# Mutating a minibinder against a Roseivirga four-helix bundle protein

The target is a four-helix bundle protein from Roseivirga.

Target sequence: MALINKIEDLKVWQEARVLDKLVFEFLYNNSYLKDYDLKNQVNPASGSIMDNIAEGFGRGGNKEFRQFLTVARGFCAEVRSKVIRATDRNYTTIDQSNELLEKLELVTKMINGFIKYLYNTDLKGSKYKVEEEASDYGFDLKL

Starting binder: MESLYDRAARLLAELRASQPDSEAVEDVKINLDGYLAILGGAEAETNPDARREIEKILRWIDANQ

Folding the sequences together gives this model.
């Protein structure tokens, strides 16, 4: 498998970035939405999905990566709850709400699959890849 | 047109339906789901290592029907 050396090449991070852009466009940058508490809560929560995926990637260990992915998944659940609240209060169109919820479902599915994949890699004796010499300089995400 | 990833996912879903208790089928699904999160379906067509691994999955599915 080719090495993924940069966070921007990781598909789950790319999809979390798309989700963050949609949250920004449909909720945070929505000048007709006057619920400032909701805006100020959902915006950092969506960013935290991206940031926790990136931090897990940067730590260099499958176990640490899984821990940060679990945190990212928690922020997905928070954003999902807030999107449903926004939908119930008619802050978003039905199309906007569906687009947000579909992207949330995709990102959550990808995070879950990645956590399971990293766990299976650990069971097959990949533990030392985290502590191998810096001469590798990148993750070896064996498929 | 159906990608290699999409074909593998479809055929594996059929196999899982016919063998719901198979640990081997579930292990293959875990690997396939990981490829989606890491590289995506479209990337499997252009990444030689990912393509090779998806093709191994396709051969395994074929052998286990």
């Amino acid at each position: 498998m080719a090495l993924i050396n940069k966070i921007e090449d990781l598909k789950v991070w790319q999809e979390a970035r798309v989700l963050d852009k949609l949250v920004f466009e449909f909720l945070y940058n929505n000048s007709y939405l006057k619920d400032y508490d909701l805006k100020n809560q959902v915006n950092p929560a969506s960013g935290s999905i991206m940031d926790n995926i990136a931090e897990g990637f940067g730590r260099g260990g499958n176990k640490e990566f899984r821990q940060f992915l679990t945190v990212a998944r928690g922020f997905c659940a928070e954003v999902r709850s807030k999107v449903i609240r926004a939908t119930d209060r008619n802050y978003t169109t039905i199309d906007q709400s569906n687009e947000l919820l579909e992207k949330l479902e995709l990102v959550t599915k990808m995070i879950n699959g990645f956590i399971k994949y990293l766990y299976n890699t650990d069971l097959k004796g990949s533990k030392y890849k985290v502590e191998e010499e810096a001469s590798d300089y990148g993750f070896d995400l064996k498929l | 047109m159906e990608s290699l990833y999409d074909r593998a996912a479809r055929l594996l879903a059929e196999l899982r339906a016919s063998q719901p208790d198979s640990e081997a089928v579930e292990d293959v699904k875990i690997n396939l789901d990981g490829y989606l999160a890491i590289l995506g379906g479209a990337e499997a067509e252009t990444n030689p290592d990912a393509r090779r691994e998806i093709e191994k999955i396709l051969r395994w599915i074929d052998a286990n029907q």

Every structure and every effect on binding described here is computed rather than measured.

1. The first variant is I38S. On binder helix 2, I38 nestles among target I4, L10, F114 and Y117, and its backbone hydrogen-bonds to that of target K11. The variant underperforms in silico, so the starting design remains the parent. No reliable pose emerges, probably because a small polar serine cannot fill this hydrophobic site.

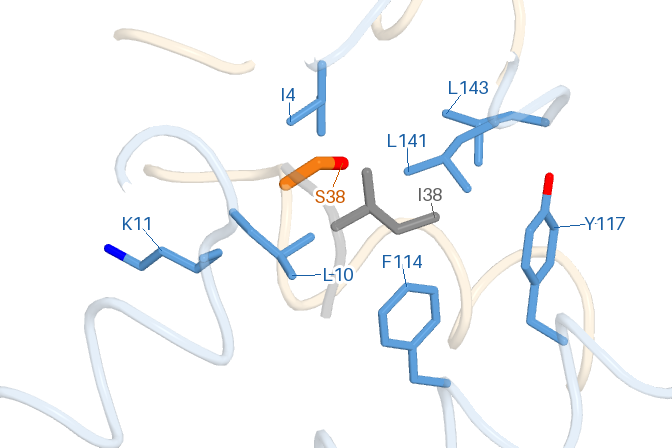
I38S overlaid on the parent's pose, with the old side chain gray, the new one orange, and target residues including I4, L10, F114 and Y117 blue. In every panel, a dashed line is a polar contact in that particular model; the text counts only contacts that most of the models share.

2. I38L swaps the same isoleucine, with its hydrophobic contacts, for an isomer. The calculation disfavors it, and again the binder cannot be placed with confidence. Since leucine is just as greasy, the site appears to select for shape as well.

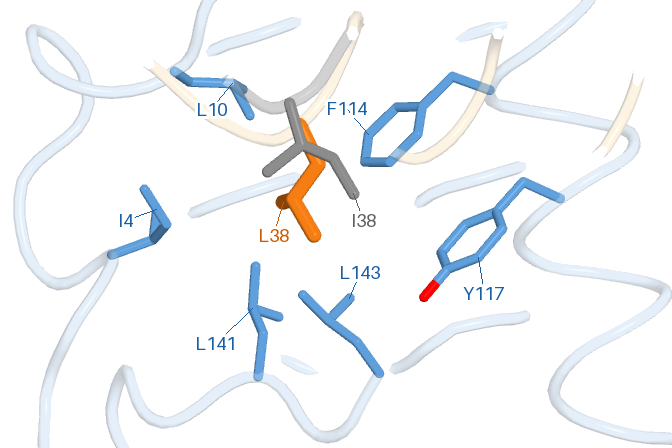
I38L among target I4, L10, F114 and Y117.

3. L36H replaces a helix 2 leucine that rests against target M110. This variant outperforms the parent in silico by a wide margin and becomes the new parent. Histidine keeps the M110 contact while the binder shifts its pose. The position may be partly exposed, suiting a side chain that can meet both methionine and water.

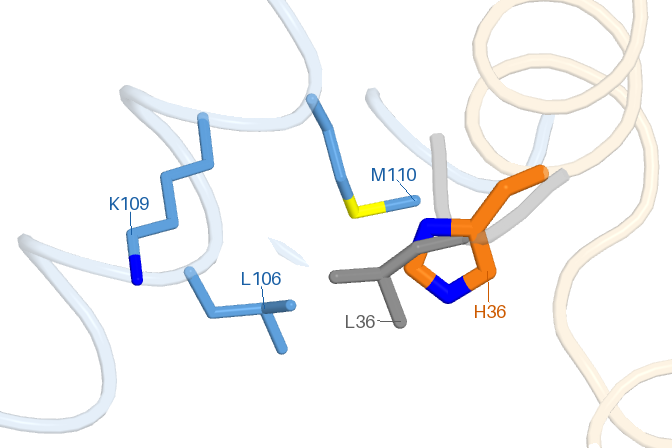
L36H beside target L106, K109 and M110.

4. K56Y alters a helix 3 lysine that has no consistent contact with the target. It is disfavored by the calculation. The tyrosine reaches target Y128, binder E43 gains a salt bridge to target K11, and binder D49 meets target A2. These added contacts leave the decline unexplained.

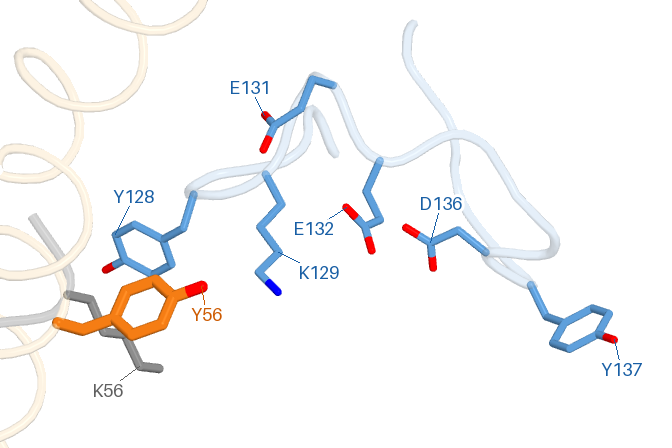
K56Y with target Y128, K129 and Y137.

5. H36E puts an acid in place of the binder histidine lying on target M110. The calculation rates it about level with the parent, and H36 stays. Glutamate only grazes target K11 and M110, which suggests that polarity matters more here than close packing.

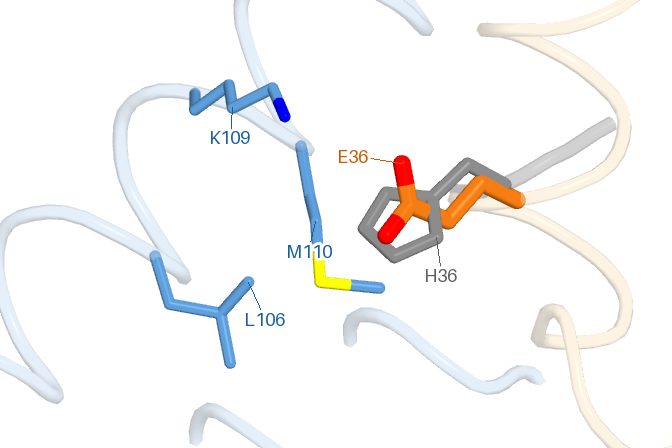
H36E near target L106, K109 and M110.

6. In L39R, the helix 2 leucine contacting target L3 and I4 becomes arginine. The calculation favors the mutation, and the parent now carries L36H+L39R. Arginine merely brushes target A2 and K11, but the pose moves, bringing binder N31 onto target F139 and L141 and binder D49 onto target A2. The benefit plausibly comes from this reseating.

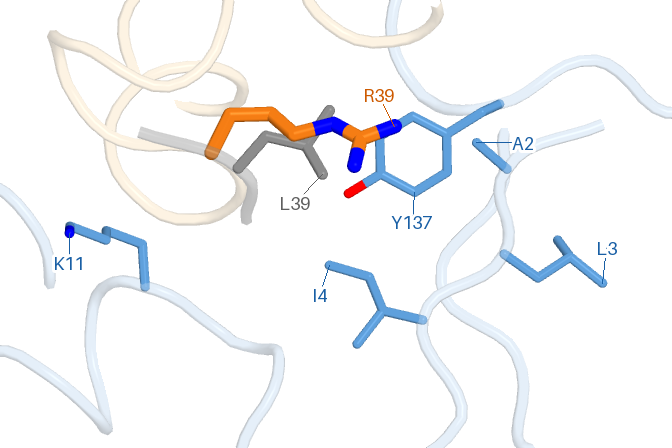
L39R alongside target A2, L3, I4 and K11.

7. E53N shortens and neutralizes a helix 3 glutamate that lies against target F139. The variant underperforms heavily in silico. Asparagine touches target F139 and L141, and binder R39 reaches target I4. However, binder N31 and I57 lose F139, and binder D49 leaves target A2. Glutamate may help hold the pose that supports those contacts.

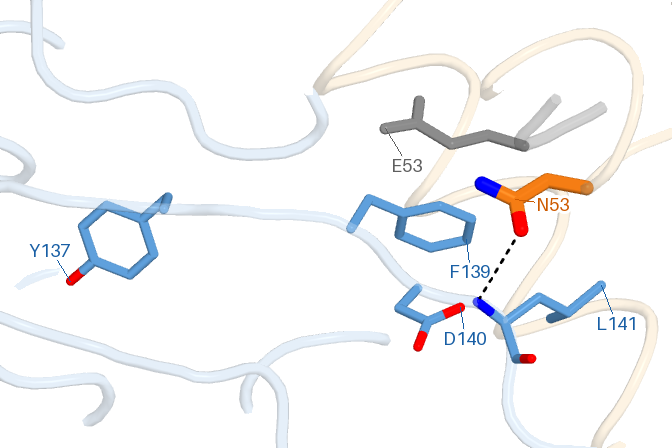
E53N with target Y137, F139, D140 and L141.

8. E53K reverses the charge of that same glutamate beside target F139. The calculation disfavors it. Lysine keeps the F139 contact and binder R39 engages target I4 and the A2 backbone, while binder D49 and W60 lose target A2 and L143, respectively. Lysine costs less than asparagine, so both length and negative charge may count.

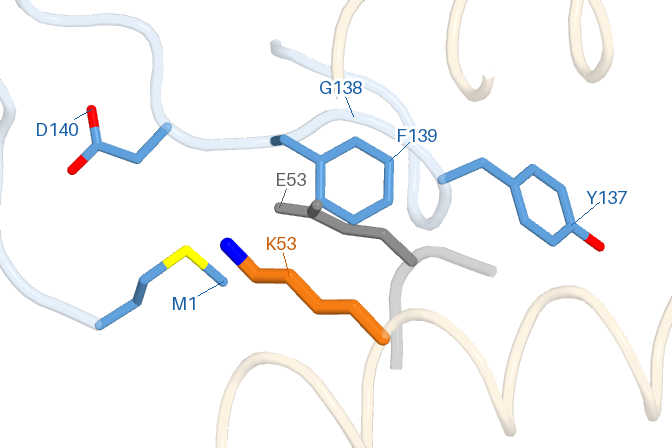
E53K near target Y137, F139 and D140.

9. G34A adds a methyl group to a helix 2 glycine that skims target G113, Y117 and F139. It is strongly disfavored by the calculation. Alanine presses on Y117, and binder D33 loses target G113. The helices probably approach so closely here that even a methyl wedges them apart.

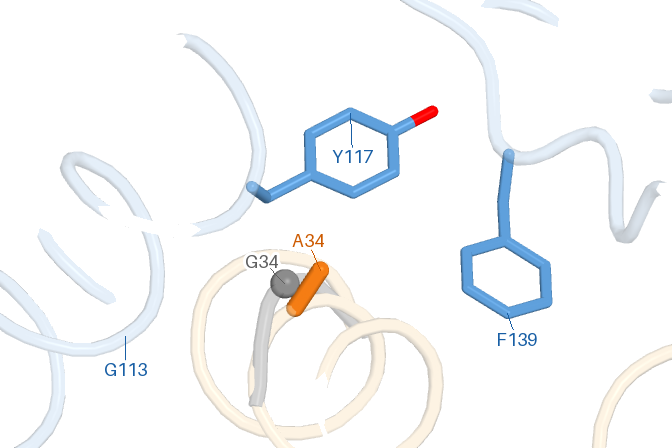
G34A facing target G113, Y117 and F139.

10. On helix 1, Y5R replaces a tyrosine in glancing contact with target K109. In silico, the variant underperforms by a large margin. Arginine finds no steady partner. Binder D33 and W60 lose target G113 and L143, while binder D49 moves from target A2 to M1 and binder R39 hydrogen-bonds to the A2 backbone. Repulsion from K109 or poorer packing within the binder could be responsible.

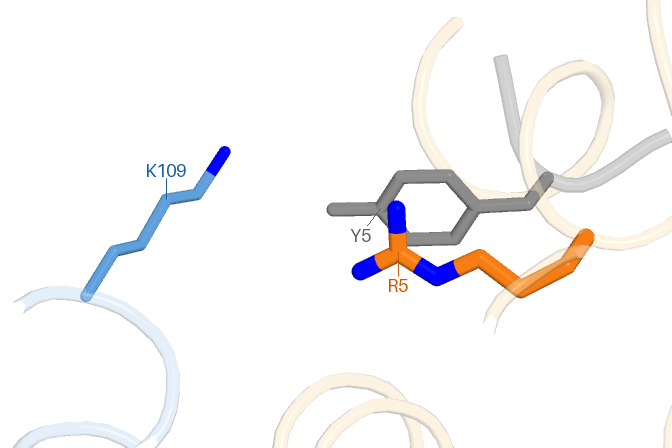
Y5R next to target K109.

11. N31H introduces a ring where a helix 2 asparagine meets target F139 and L141. The variant underperforms the parent in silico. Histidine retains L141 but gives up F139, perhaps because the larger side chain fits less well between them.

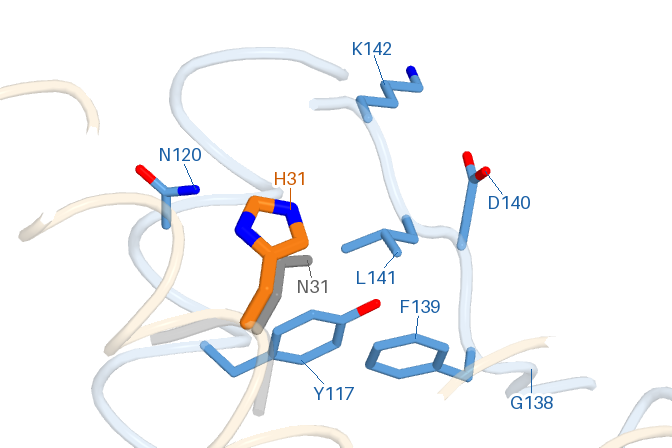
N31H with target Y117, F139 and L141.

12. H36L returns the binder histidine on target M110 to leucine, now with R39 present. The calculation strongly disfavors this reversion. Leucine scarcely reaches target K11 and M110, and the pose changes. Binder R39 and D49 hydrogen-bond to the target A2 backbone, but binder N31 loses target F139 and L141, and binder Y35 loses F139. A polar residue at 36 again seems to seat the helix better.

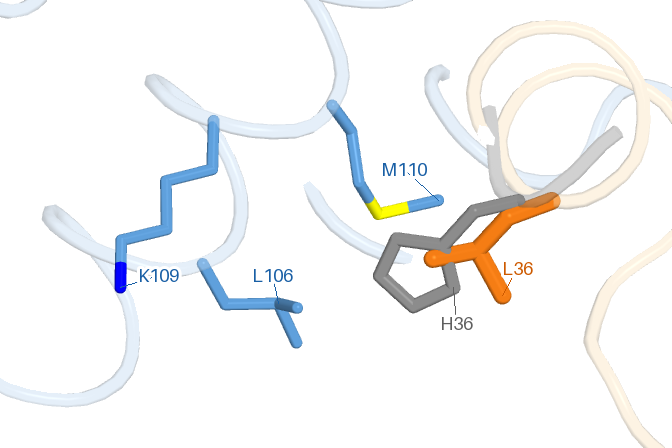
H36L beside target L106, K109 and M110.

13. D49L places a hydrophobic residue where a helix 3 aspartate contacts target A2. The variant markedly underperforms in silico. Leucine hardly engages A2, and binder N31, Y35 and W60 lose target L141, F139 and L143, respectively. Such scattered losses suggest that the aspartate helps orient the whole binder.

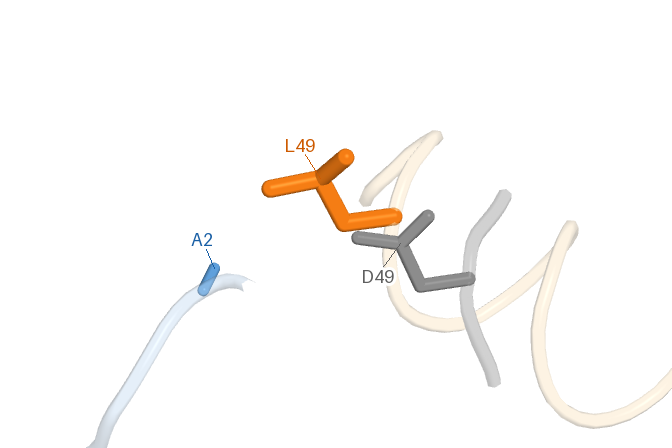
D49L near target A2.

14. D33F substitutes an aromatic ring for the helix 2 aspartate sitting over target G113. It is sharply disfavored by the calculation. Phenylalanine still contacts G113, but binder I57 parts from target F139. The ring may be too bulky for this close approach, though the contacts alone do not explain so large an effect.

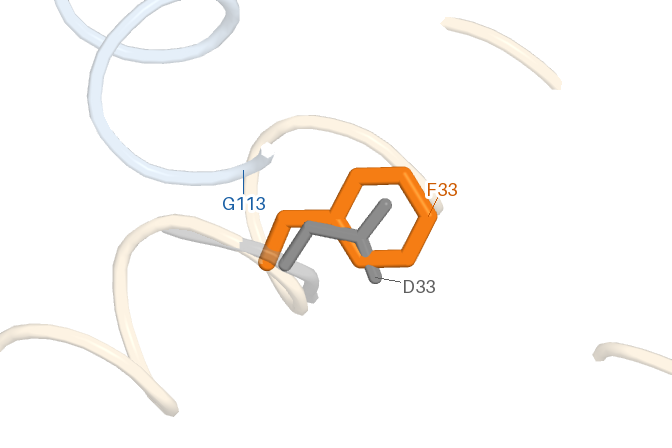
D33F opposite target G113.

15. Y35V trims a helix 2 tyrosine that leans on target F139. The computed result is essentially unchanged, and the parent keeps Y35. In a shifted pose, valine meets target L143, binder I38 gains target L141 and L143, and binder R39 hydrogen-bonds to the target A2 backbone. Binder N31 and D49 lose their packing, so gains and losses may roughly cancel.

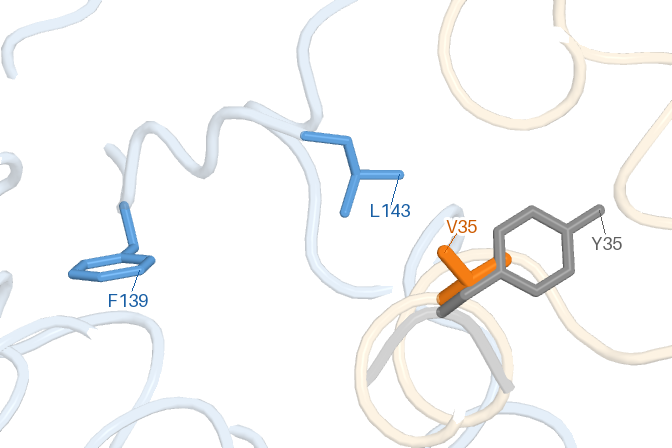
Y35V with target F139 and L143.

16. A37V enlarges a helix 2 alanine that tucks against target M110 and F114 and shares a backbone hydrogen bond with target V12. The variant underperforms severely in silico. It yields no dependable pose, probably because a branched side chain cannot fit where the backbones come so close.

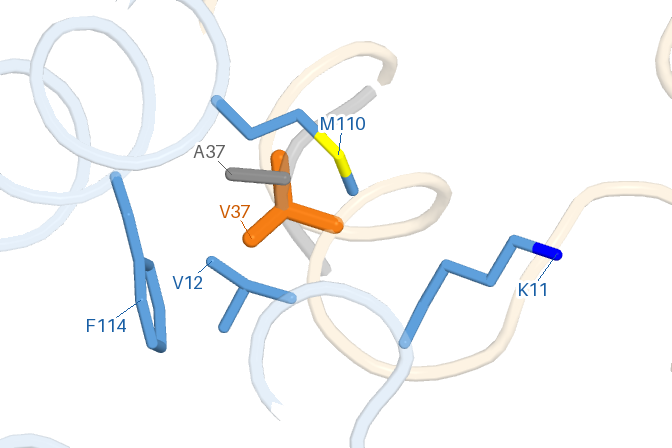
A37V among target K11, V12, M110 and F114.

17. N31W puts an indole in place of the binder asparagine on target F139 and L141. The calculation disfavors it. Tryptophan keeps both contacts and binder I38 gains L141, but the pose shifts and binder Y35 and W60 lose target F139 and L143. As with histidine, extra bulk seems to disturb the fit around F139.

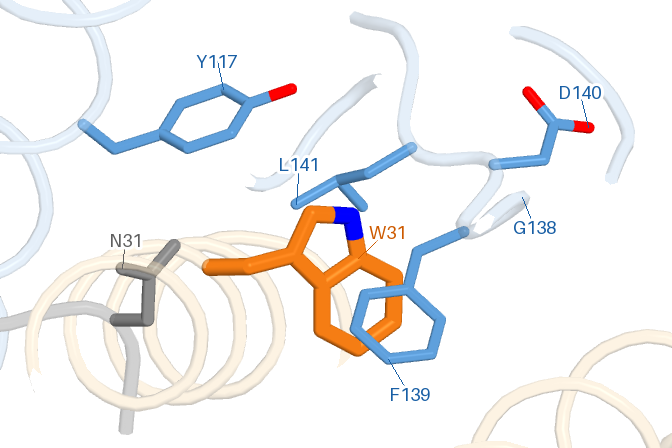
N31W near target Y117, F139 and L141.

The best design is L36H+L39R, which far outperforms the starting binder in silico and has a confidently predicted interface.

Final binder: MESLYDRAARLLAELRASQPDSEAVEDVKINLDGYHAIRGGAEAETNPDARREIEKILRWIDANQ

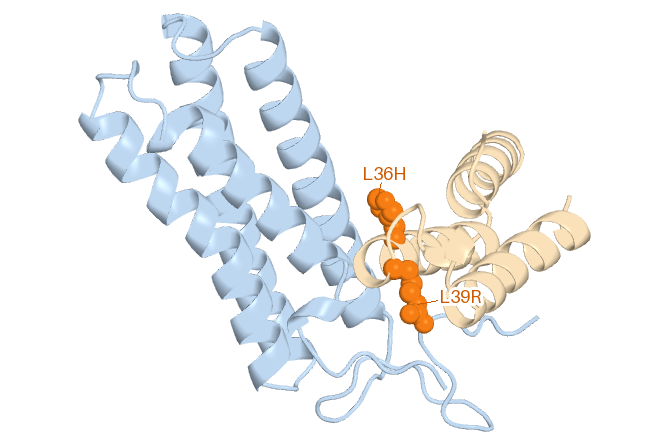
The final complex, with the target pale blue, the binder pale orange, and the L36H and L39R side chains as orange spheres.

The predictions favor a binder whose helix 2 sits tightly against the target. Binder I38 supplies a beta-branched hydrophobe for target I4, L10 and F114, and A37 a small side chain for target M110 and F114, while their backbones hydrogen-bond to target K11 and V12. Glycine is preferred at binder position 34, and compact polar residues at 31 and 33. Binder I30 covers target K116, Y117 and N120, although no variant tests it.

Beside this core, the calculation prefers histidine or glutamate to leucine at binder position 36, and arginine to leucine at 39, apparently through their effect on the pose. On helix 3 it favors the acids D49 and E53, facing target A2 and F139, while the untested binder residues I57 and W60 pack against target F139, L141 and L143. The changes to avoid, by these predictions, are added bulk at binder positions 31, 33, 34 and 37, a reshaped side chain at 38, loss of either of those acids, arginine at 5 and tyrosine at 56. Extra contacts alone do not ensure better predicted binding.